# Fitting an antibody to early nodulin-like protein 16

A tyrosine on a short helix, flanked by a glycine-rich stretch, is the landmark of this site on early nodulin-like protein 16 from Arabidopsis thaliana. The binder is an antibody Fv whose heavy chain (HC) and light chain (LC) both meet that ring.

Target sequence: KRWTVGDNKFWNPNINYTIWAQDKHFYLDDWLYFVYERNQYNVIEVNETNYISCNPNNPIANWSRGAGRDLVHLNVTRHYYLISGNGGGCYGGMKLAVLVEKPPPPPAAAPNKN

Starting design: VH: QVQLQESGPGLVKPSETLSLTCTVSGFSISNFGLHWVRQAPGKGLEWLGVIMPGGQTFYNTPFTSRLTISVDTSKNQFSLKLSSVTAADTAVYYCARLVGGRADHWGQGTLVTVSS VL: EIVLTQSPDFQSVTPKEKVTITCRASQSVTNSLHWYQQKPDQSPKLLIKHASTLVSGIPSRFSGSGSGTDFTLTINSLEAEDAATYYCQQNNQLPFTFGQGTKLEIK

Here is the predicted structure of the unmutated complex.
Amino acid sequence: KRWTVGDNKFWNPNINYTIWAQDKHFYLDDWLYFVYERNQYNVIEVNETNYISCNPNNPIANWSRGAGRDLVHLNVTRHYYLISGNGGGCYGGMKLAVLVEKPPPPPAAAPNKN
Amino acid sequence: QVQLQESGPGLVKPSETLSLTCTVSGFSISNFGLHWVRQAPGKGLEWLGVIMPGGQTFYNTPFTSRLTISVDTSKNQFSLKLSSVTAADTAVYYCARLVGGRADHWGQGTLVTVSS
Amino acid sequence: EIVLTQSPDFQSVTPKEKVTITCRASQSVTNSLHWYQQKPDQSPKLLIKHASTLVSGIPSRFSGSGSGTDFTLTINSLEAEDAATYYCQQNNQLPFTFGQGTKLEIK
Repeated sequence: KRWTVGDNKFWNPNINYTIWAQDKHFYLDDWLYFVYERNQYNVIEVNETNYISCNPNNPIANWSRGAGRDLVHLNVTRHYYLISGNGGGCYGGMKLAVLVEKPPPPPAAAPNKN
Repeated sequence: QVQLQESGPGLVKPSETLSLTCTVSGFSISNFGLHWVRQAPGKGLEWLGVIMPGGQTFYNTPFTSRLTISVDTSKNQFSLKLSSVTAADTAVYYCARLVGGRADHWGQGTLVTVSS
Repeated sequence: EIVLTQSPDFQSVTPKEKVTITCRASQSVTNSLHWYQQKPDQSPKLLIKHASTLVSGIPSRFSGSGSGTDFTLTINSLEAEDAATYYCQQNNQLPFTFGQGTKLEIK
């Protein structure tokens, strides 16, 4: 599944992404899609300490490609902490924490009635 | 109209606590944080700290033991308390709206003088 | 802590001239560098965000450039109302810091 972070508000300051995320379940191999004005912000992955402090140094990964439309592949079952590491966006709320889970197994198909 | 207005006593005695209020209007206080910045007479701007949307605070290093920034959403107010003041704390104090870590709208400032 | 050093500290300028102010950061701040104008007896005002993006309502004679450690504010064809002190500010990391200011006066 591909999730547009922030829905129609996209990746911008002064949006509460904890509220955006709280009613969602993120599963292995889902994608997060970040849309924002190019050259003003970015998308970096940081550890929990740097997420809390909005510290952009020594990121786990830089997901930005420069077009303001970035995809983050949720390929490990763990917490991902994503911030805007430039433009000061994290201090304006441009931060997102998600926990990636294994999808539940599909319900067993009901056998055809015999 | 985004508006911010600082208020508080203009004179504080040494060793006492400087206490200021920033009253805001024209924006949702729950979606925006605030900077506190001061300017000693004839000097440059000194960043004191921020309170982010959601209430987390960060203070400049020299002030971590003396400074408290808080918010009261029911009153549309932010507050600053600076304890154990000296003459070095005499300054114009500004509140300014936090947008992306920038200060896009500023209050008019209030002069606080620390004197016996 | 990131130190921002502005140059010059003070400049006396003639209207209609081009003015350049620099801000040097002690380490990279990427594009997280912003410019403020403070006219005498007034509050600071945000002019430029993200090094080069002009804030809505600011005259087009103002521009900014740079990234990393070296930044420039340019006033192309100075007007008398531009007499003020200009500050750069970084929010790349805590604590946030301001440059020491550049005061422009009209000859």

All structures and outcomes here are predicted by computation, and none comes from an experiment. Numbering is sequential along each chain. Binder residues carry HC or LC, and residues without a chain label belong to the target. Each design is built on the best design so far and compared with it.

## Design 1: HC p.Met52Phe

HC Met52, in CDR-H2, rests against the target's Tyr91 and here becomes phenylalanine. The change is expected to hurt and is dropped. No reliable structure emerges, so it is only a guess that a rigid ring fits less well than flexible methionine.

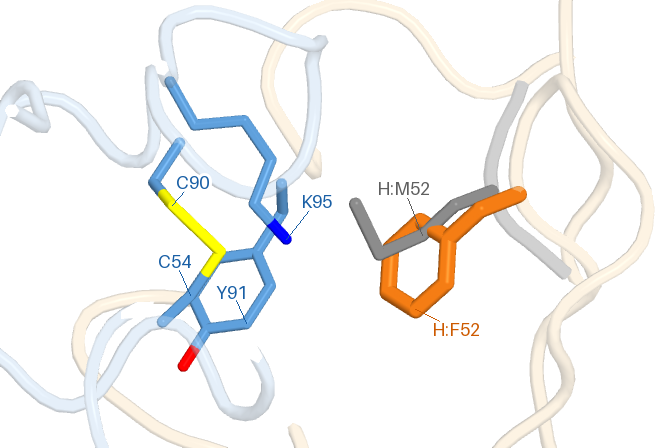
HC p.Met52Phe near Cys90 and Tyr91, with the old side chain gray, the new one orange and target residues blue. The close-ups each come from a single predicted structure, whose polar contacts are dashed; the text goes by what most predictions agree on, which may be fewer bonds.

## Design 2: HC p.Gly100Val

Valine replaces HC Gly100, a CDR-H3 residue that grazes Pro13, Gly87, Gly88, Gly89 and Gly92. This is expected to reduce affinity, so glycine stays. The modelled complex is too uncertain to interpret, though a branched side chain may lack room so near the target's backbone.

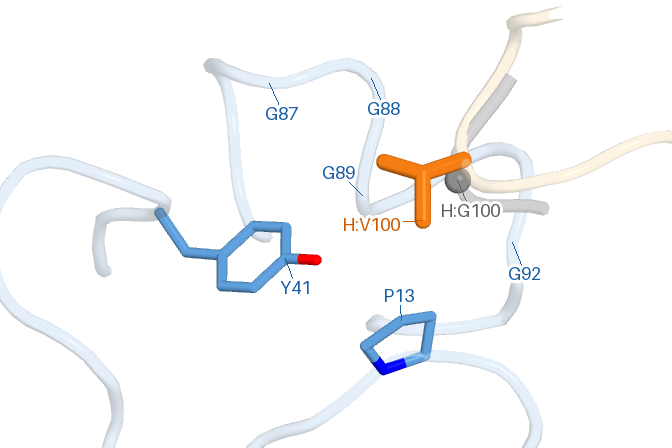
HC p.Gly100Val with Pro13, Gly87, Gly88 and Gly92.

## Design 3: HC p.Gly101Thr

Neighbouring HC Gly101, in faint contact with Gly88, Tyr91 and Gly92, becomes threonine. Predicted affinity hardly moves, and the change is not kept. The threonine lies against Asn12 and Pro13, and CDR-H1 reaches Asn16, but the LC loses hydrogen bonds to Gly87 and Asn57. Gains and losses may cancel.

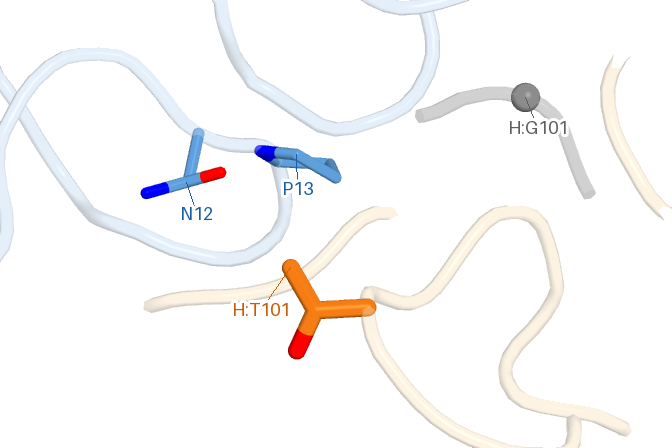
HC p.Gly101Thr beside Asn12 and Pro13, with the old binder overlaid on the new pose.

## Design 4: LC p.Asn92Arg

LC Asn92, in CDR-L3, only brushes Cys54, Pro56, Gly85 and Tyr91. Arginine in its place is expected to enhance affinity, making this the best design so far. LC Arg92 leans on Pro56 and hydrogen-bonds to the Gly85 backbone, while HC Pro53 settles against Gly92. Arginine's length probably lets it combine packing with a polar contact that asparagine cannot reach.

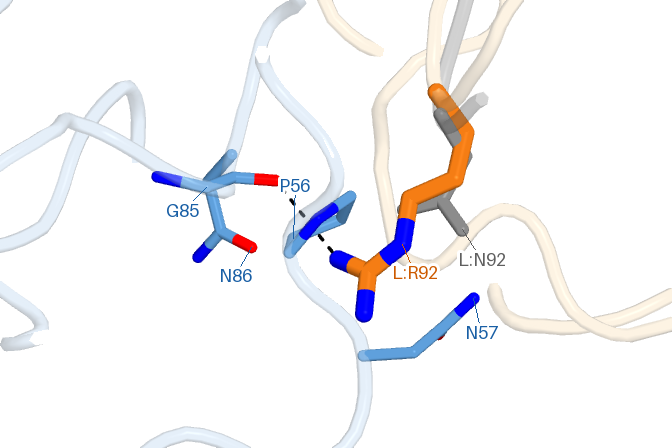
LC p.Asn92Arg among Pro56, Asn57, Gly85 and Asn86.

## Design 5: HC p.Pro53Phe

In CDR-H2, HC Pro53, now against Gly92, becomes phenylalanine. The change is expected to help slightly and is carried forward. The ring spans Asn14, Ile15, Asn16, Gly92 and Gly93, bridging separate segments of the target. A hydrogen bond from the LC Leu94 backbone to Tyr91 disappears, which may limit the benefit.

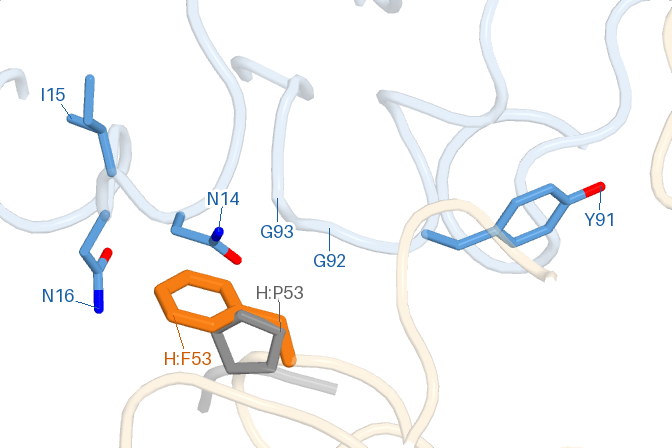
HC p.Pro53Phe with Asn14, Ile15, Asn16, Gly92 and Gly93.

## Design 6: LC p.Gln27Leu

LC Gln27, in CDR-L1, has no lasting contact with the target. Changing it to leucine is expected to hurt, and glutamine is retained. Leucine makes no stable contact either. Elsewhere, LC Gln93 loses its hydrogen bond to Asn57, while CDR-L2 gains bonds to Gln40 and Tyr41. These mixed shifts do not explain the result.

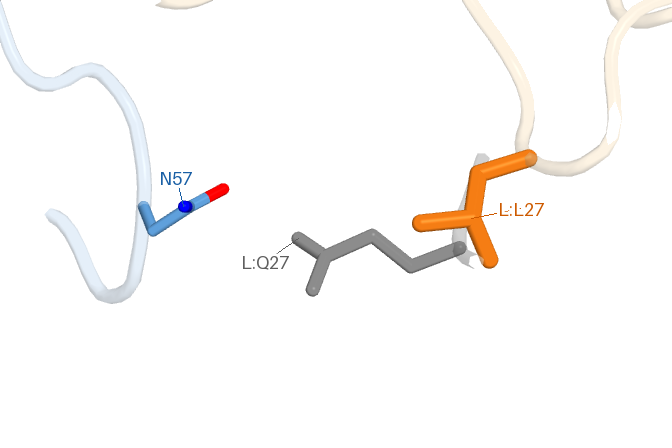
LC p.Gln27Leu shown with Asn57.

## Design 7: HC p.Gln56Val / LC p.Gln27Arg

Valine replaces HC Gln56, which at this stage just reaches Ile52 from CDR-H2, and arginine replaces LC Gln27, still clear of the target. The pair is expected to make little difference and is set aside. Neither new residue engages the target more than its predecessor, and LC Arg92 loses its bond to Gly85 at no evident net cost.

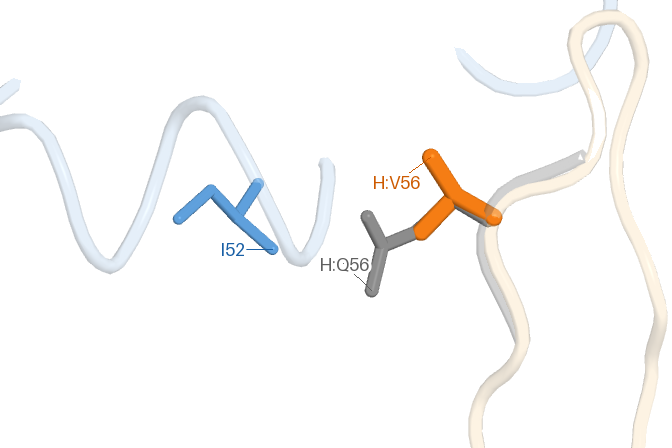
HC p.Gln56Val next to Ile52.

## Design 8: HC p.Phe32Tyr / LC p.Asn91Asp

HC Phe32 in CDR-H1 skims Asn14 and becomes tyrosine, while LC Asn91 in CDR-L3 skims Gly88 and Tyr91 and becomes aspartate. Together they are expected to enhance affinity, and both are kept.

HC Tyr32 now presses on Asn14, and LC Asp91 on Gly88. CDR-H3 also engages: HC Val99 meets Pro13, and HC Gly100 and HC Gly101 form main-chain hydrogen bonds with Gly92 and Gly88, respectively. This closer fit plausibly outweighs the lost bond from LC Gln93 to Asn57, though neither change can be credited alone.

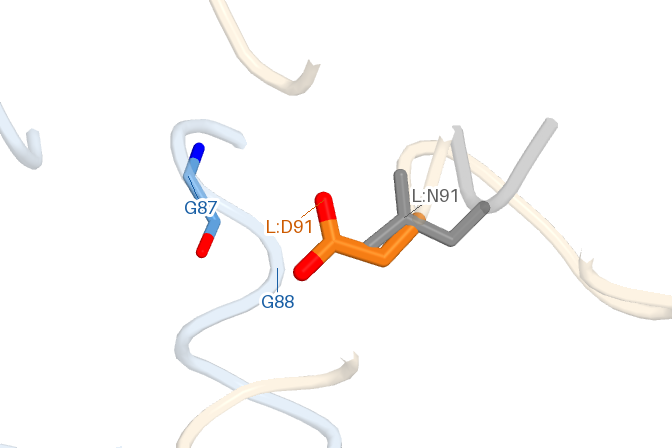
LC p.Asn91Asp beside Gly87 and Gly88.

## Design 9: HC p.Gly100Ser

HC Gly100, now bonded backbone to backbone with Gly92, becomes serine. Expected to reduce affinity, the change is discarded. Serine hydrogen-bonds to the Gly87 backbone and contacts Gly88 instead. Despite gains elsewhere, HC Val99 leaves Pro13 and LC Asn31 loses its bond to Gln40. Taken with the valine result, this suggests that even a small side chain disturbs how the loop sits.

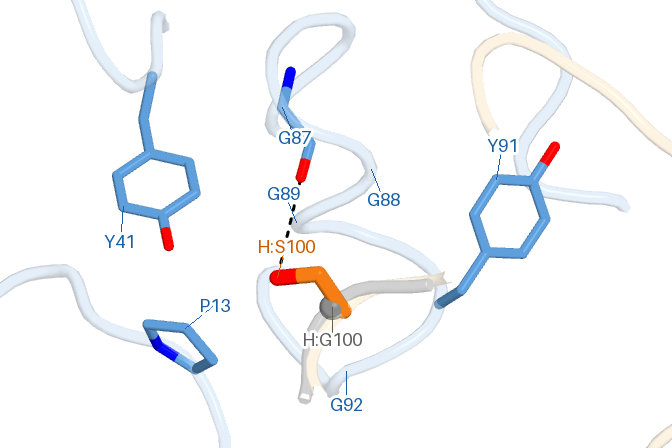
HC p.Gly100Ser with Pro13, Gly87, Gly88 and Gly92.

## Design 10: LC p.Gln93Phe

Phenylalanine replaces LC Gln93, a CDR-L3 residue now only loosely touching Asn57 and Tyr91. No real change in affinity is expected, so glutamine remains. The ring lies against Pro56 and Asn57, but HC Phe53 loses its packing with Asn14, Gly92 and Gly93. One part of the interface seems to gain at another's expense.

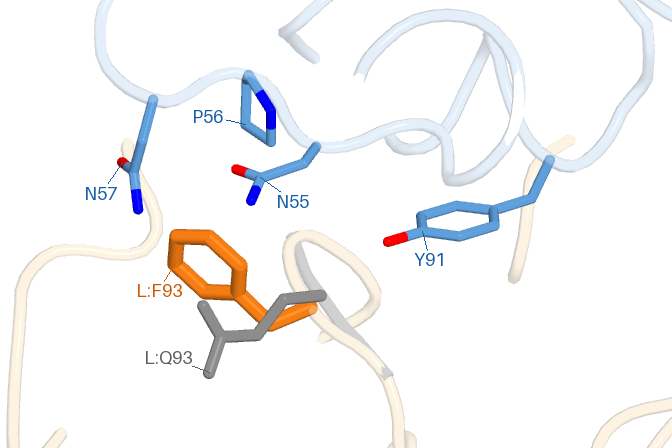
LC p.Gln93Phe near Pro56, Asn57 and Tyr91.

## Design 11: HC p.Phe53Gln

HC Phe53, covering Asn14, Ile15, Asn16, Gly92 and Gly93, becomes glutamine. The expected effect is neutral, and phenylalanine stays. Glutamine keeps only light contact with Asn14, Asn16 and Gly92. Its long amide side chain may suit these polar neighbours well enough to stand in for the ring.

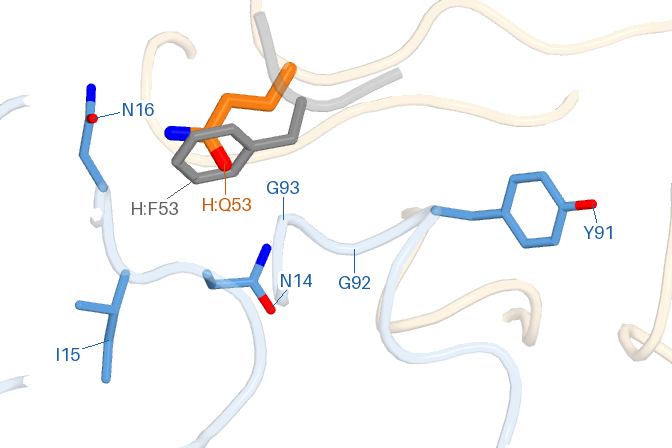
HC p.Phe53Gln with Asn14, Asn16 and Gly92.

## Design 12: LC p.Gln93Ser

LC Gln93, at the fringe of Asn57 and Tyr91, is shortened to serine. This is expected neither to help nor to hurt and is not adopted. Serine grazes Tyr91 and LC Arg92 picks up a bond to Asn57, while some contacts with Asn86, Gly88 and Gly92 lapse. With both large and small replacements tolerated, this side chain probably contributes little.

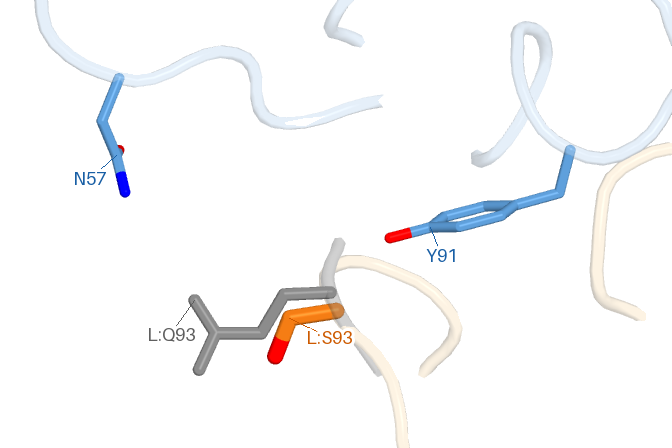
LC p.Gln93Ser alongside Asn57 and Tyr91.

## Design 13: HC p.Asn31Asp / HC p.Phe53Leu

Aspartate replaces HC Asn31, which brushes Asn14 from CDR-H1, and leucine replaces HC Phe53, which lies across Asn14 to Asn16, Gly92 and Gly93. The combination is expected to hurt, and neither change is kept.

The HC Asp31 backbone bonds to Asn14, and CDR-L3 gains bonds to Asn57 and Asn86. However, HC Leu53 has no stable contact, and HC Val99 slips off Pro13. Lost packing is a plausible cause, but the new charge could also contribute.

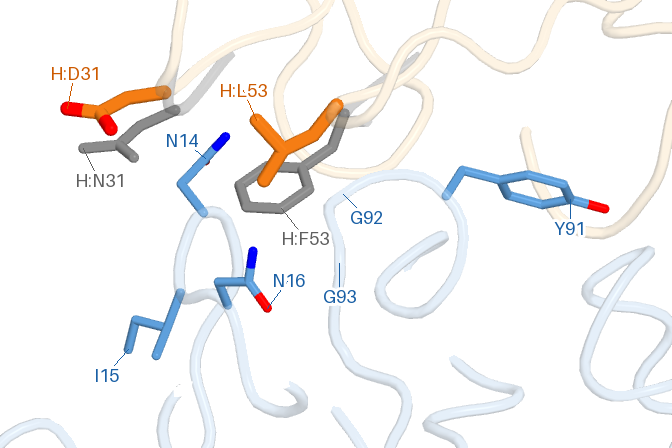
HC p.Asn31Asp / HC p.Phe53Leu with Asn14, Ile15, Asn16 and Gly92.

## Design 14: HC p.Leu98Asn

HC Leu98, in CDR-H3, makes marginal contact with Asn14 and Tyr91. Asparagine here is expected to enhance affinity and joins the best design so far. It hydrogen-bonds to the Tyr91 backbone, which leucine's hydrocarbon side chain cannot do, and HC Gln56 bonds to the Ile52 backbone. These gains appear to outweigh the loss of HC Phe53 packing against Gly92 and of the LC Leu94 backbone bond to Tyr91.

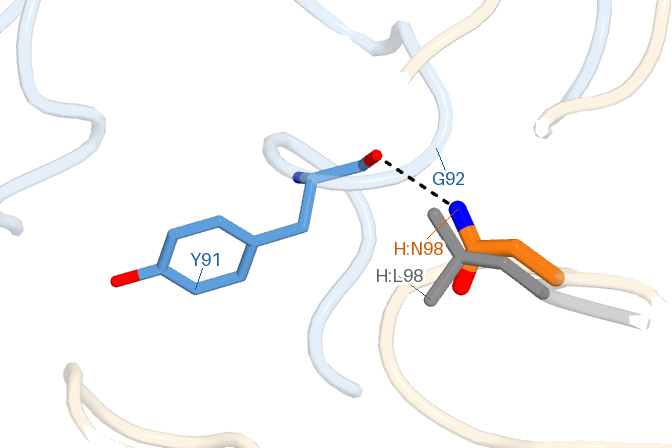
HC p.Leu98Asn beside Tyr91 and Gly92.

## Design 15: HC p.Phe53Ser

Serine takes the place of HC Phe53, which still rests on Asn14, Ile15, Asn16 and Gly93. The swap is expected to reduce affinity, so the ring is retained. Serine does not hold contact with the target, and HC Val99 loses Pro13, although LC Leu94 regains its backbone bond. Since glutamine is tolerated, what seems to matter is staying in touch with the Asn14 loop.

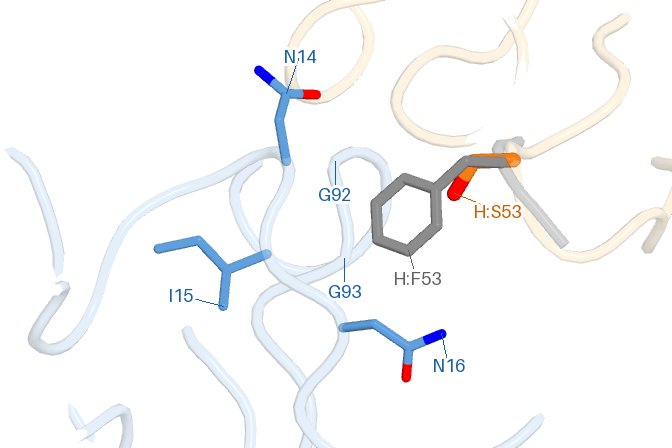
HC p.Phe53Ser with Asn14, Ile15, Asn16 and Gly93.

## Design 16: HC p.Arg102Tyr / LC p.Leu94Val

HC Arg102 in CDR-H3, lightly touching Tyr41 and Gly87, becomes tyrosine. LC Leu94 in CDR-L3, set against Tyr91, becomes valine. The pair is expected to help and is carried forward.

HC Tyr102 has no persistent target contact, while LC Val94 keeps the packing and restores the backbone hydrogen bond to Tyr91. The shorter side chain may let the loop sit closer, but the contributions of the two changes cannot be separated.

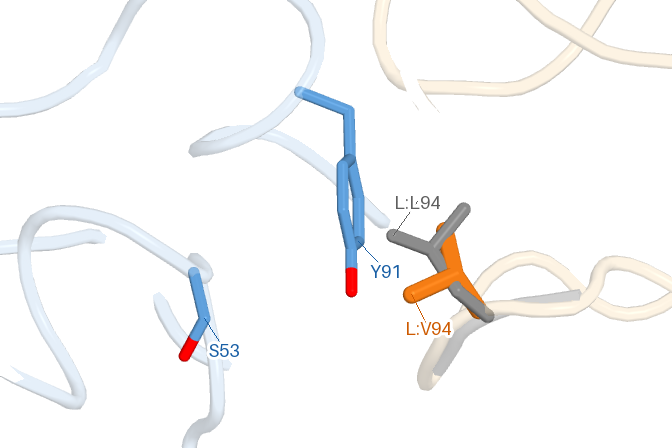
LC p.Leu94Val near Ser53 and Tyr91.

## Design 17: HC p.Met52Phe

HC Met52 still lies against Tyr91, and phenylalanine now replaces it among altered neighbours. This is expected to reduce affinity sharply, and methionine stays. The ring does contact Tyr91, but HC Phe53 loses its packing with Asn14 and Gly93, and the HC Asn31 backbone loses its bond to Asn14. The stiffer, bulkier side chain probably displaces nearby parts of the binder.

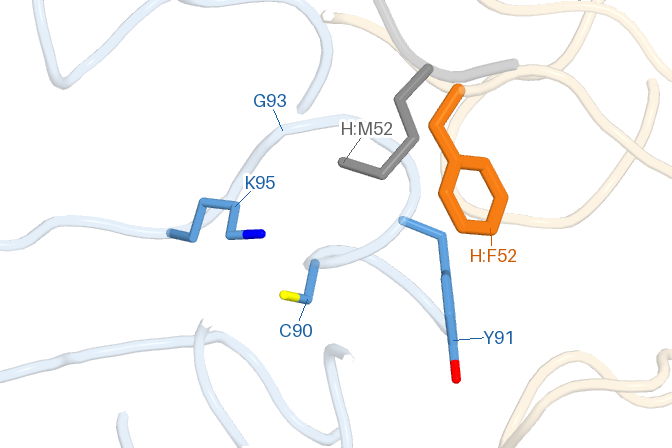
HC p.Met52Phe with Cys90, Tyr91, Gly93 and Lys95.

## Design 18: LC p.Phe96Leu

LC Phe96, another CDR-L3 partner of Tyr91, becomes leucine. Affinity is expected to hold about level, and the change is not taken up. Leucine also nestles against Tyr91, while HC Gly100 and LC Asp91 gain bonds to the backbones of Tyr91 and Gly88, respectively. Hydrophobic contact, aromatic or not, seems sufficient here.

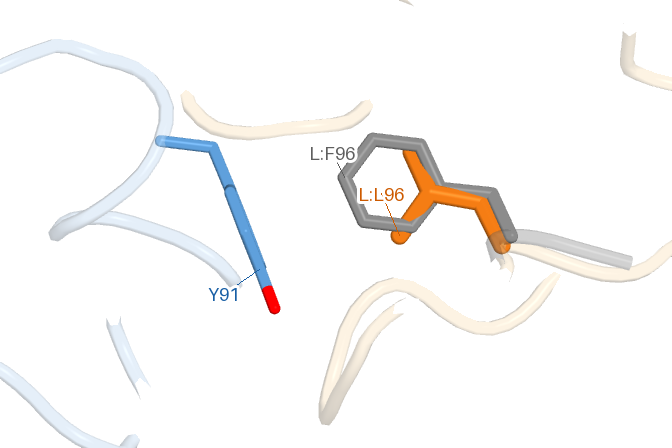
LC p.Phe96Leu next to Tyr91.

## The final design

Design 16 is the best overall, with predicted affinity far above that of the start. It carries HC p.Phe32Tyr / p.Pro53Phe / p.Leu98Asn / p.Arg102Tyr and LC p.Asn91Asp / p.Asn92Arg / p.Leu94Val.

Final sequence: VH: QVQLQESGPGLVKPSETLSLTCTVSGFSISNYGLHWVRQAPGKGLEWLGVIMFGGQTFYNTPFTSRLTISVDTSKNQFSLKLSSVTAADTAVYYCARNVGGYADHWGQGTLVTVSS VL: EIVLTQSPDFQSVTPKEKVTITCRASQSVTNSLHWYQQKPDQSPKLLIKHASTLVSGIPSRFSGSGSGTDFTLTINSLEAEDAATYYCQQDRQVPFTFGQGTKLEIK

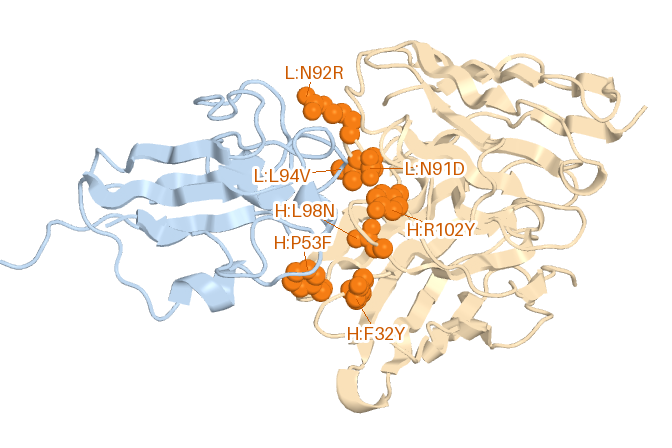
The whole final complex, with the target pale blue, the binder pale orange and side chains that differ from the start as orange spheres.

## What this target wants from a binder

The predictions favor a hydrophobic cradle for Tyr91, made of HC Met52, HC Phe58, LC Val94 and LC Phe96, with leucine an acceptable substitute at the last position.

They also favor polar side chains that reach the target's backbone, which is especially accessible at its glycines. HC Asn98 bonds to Tyr91 and LC Arg92 to Gly85, each supported by a single change. LC Asn31, LC Ser32 and LC His50 hold Gly87 and nearby residues in the model, though they are never varied. HC Tyr32 with LC Asp91, and HC Tyr102 with LC Val94, are supported only as pairs.

At HC position 53, the preference is for a side chain that reaches the Asn14 loop, such as phenylalanine or glutamine, while LC position 93 is permissive. The predictions argue against phenylalanine at HC position 52, serine at HC position 53, leucine at LC position 27 and adding a side chain at HC Gly100.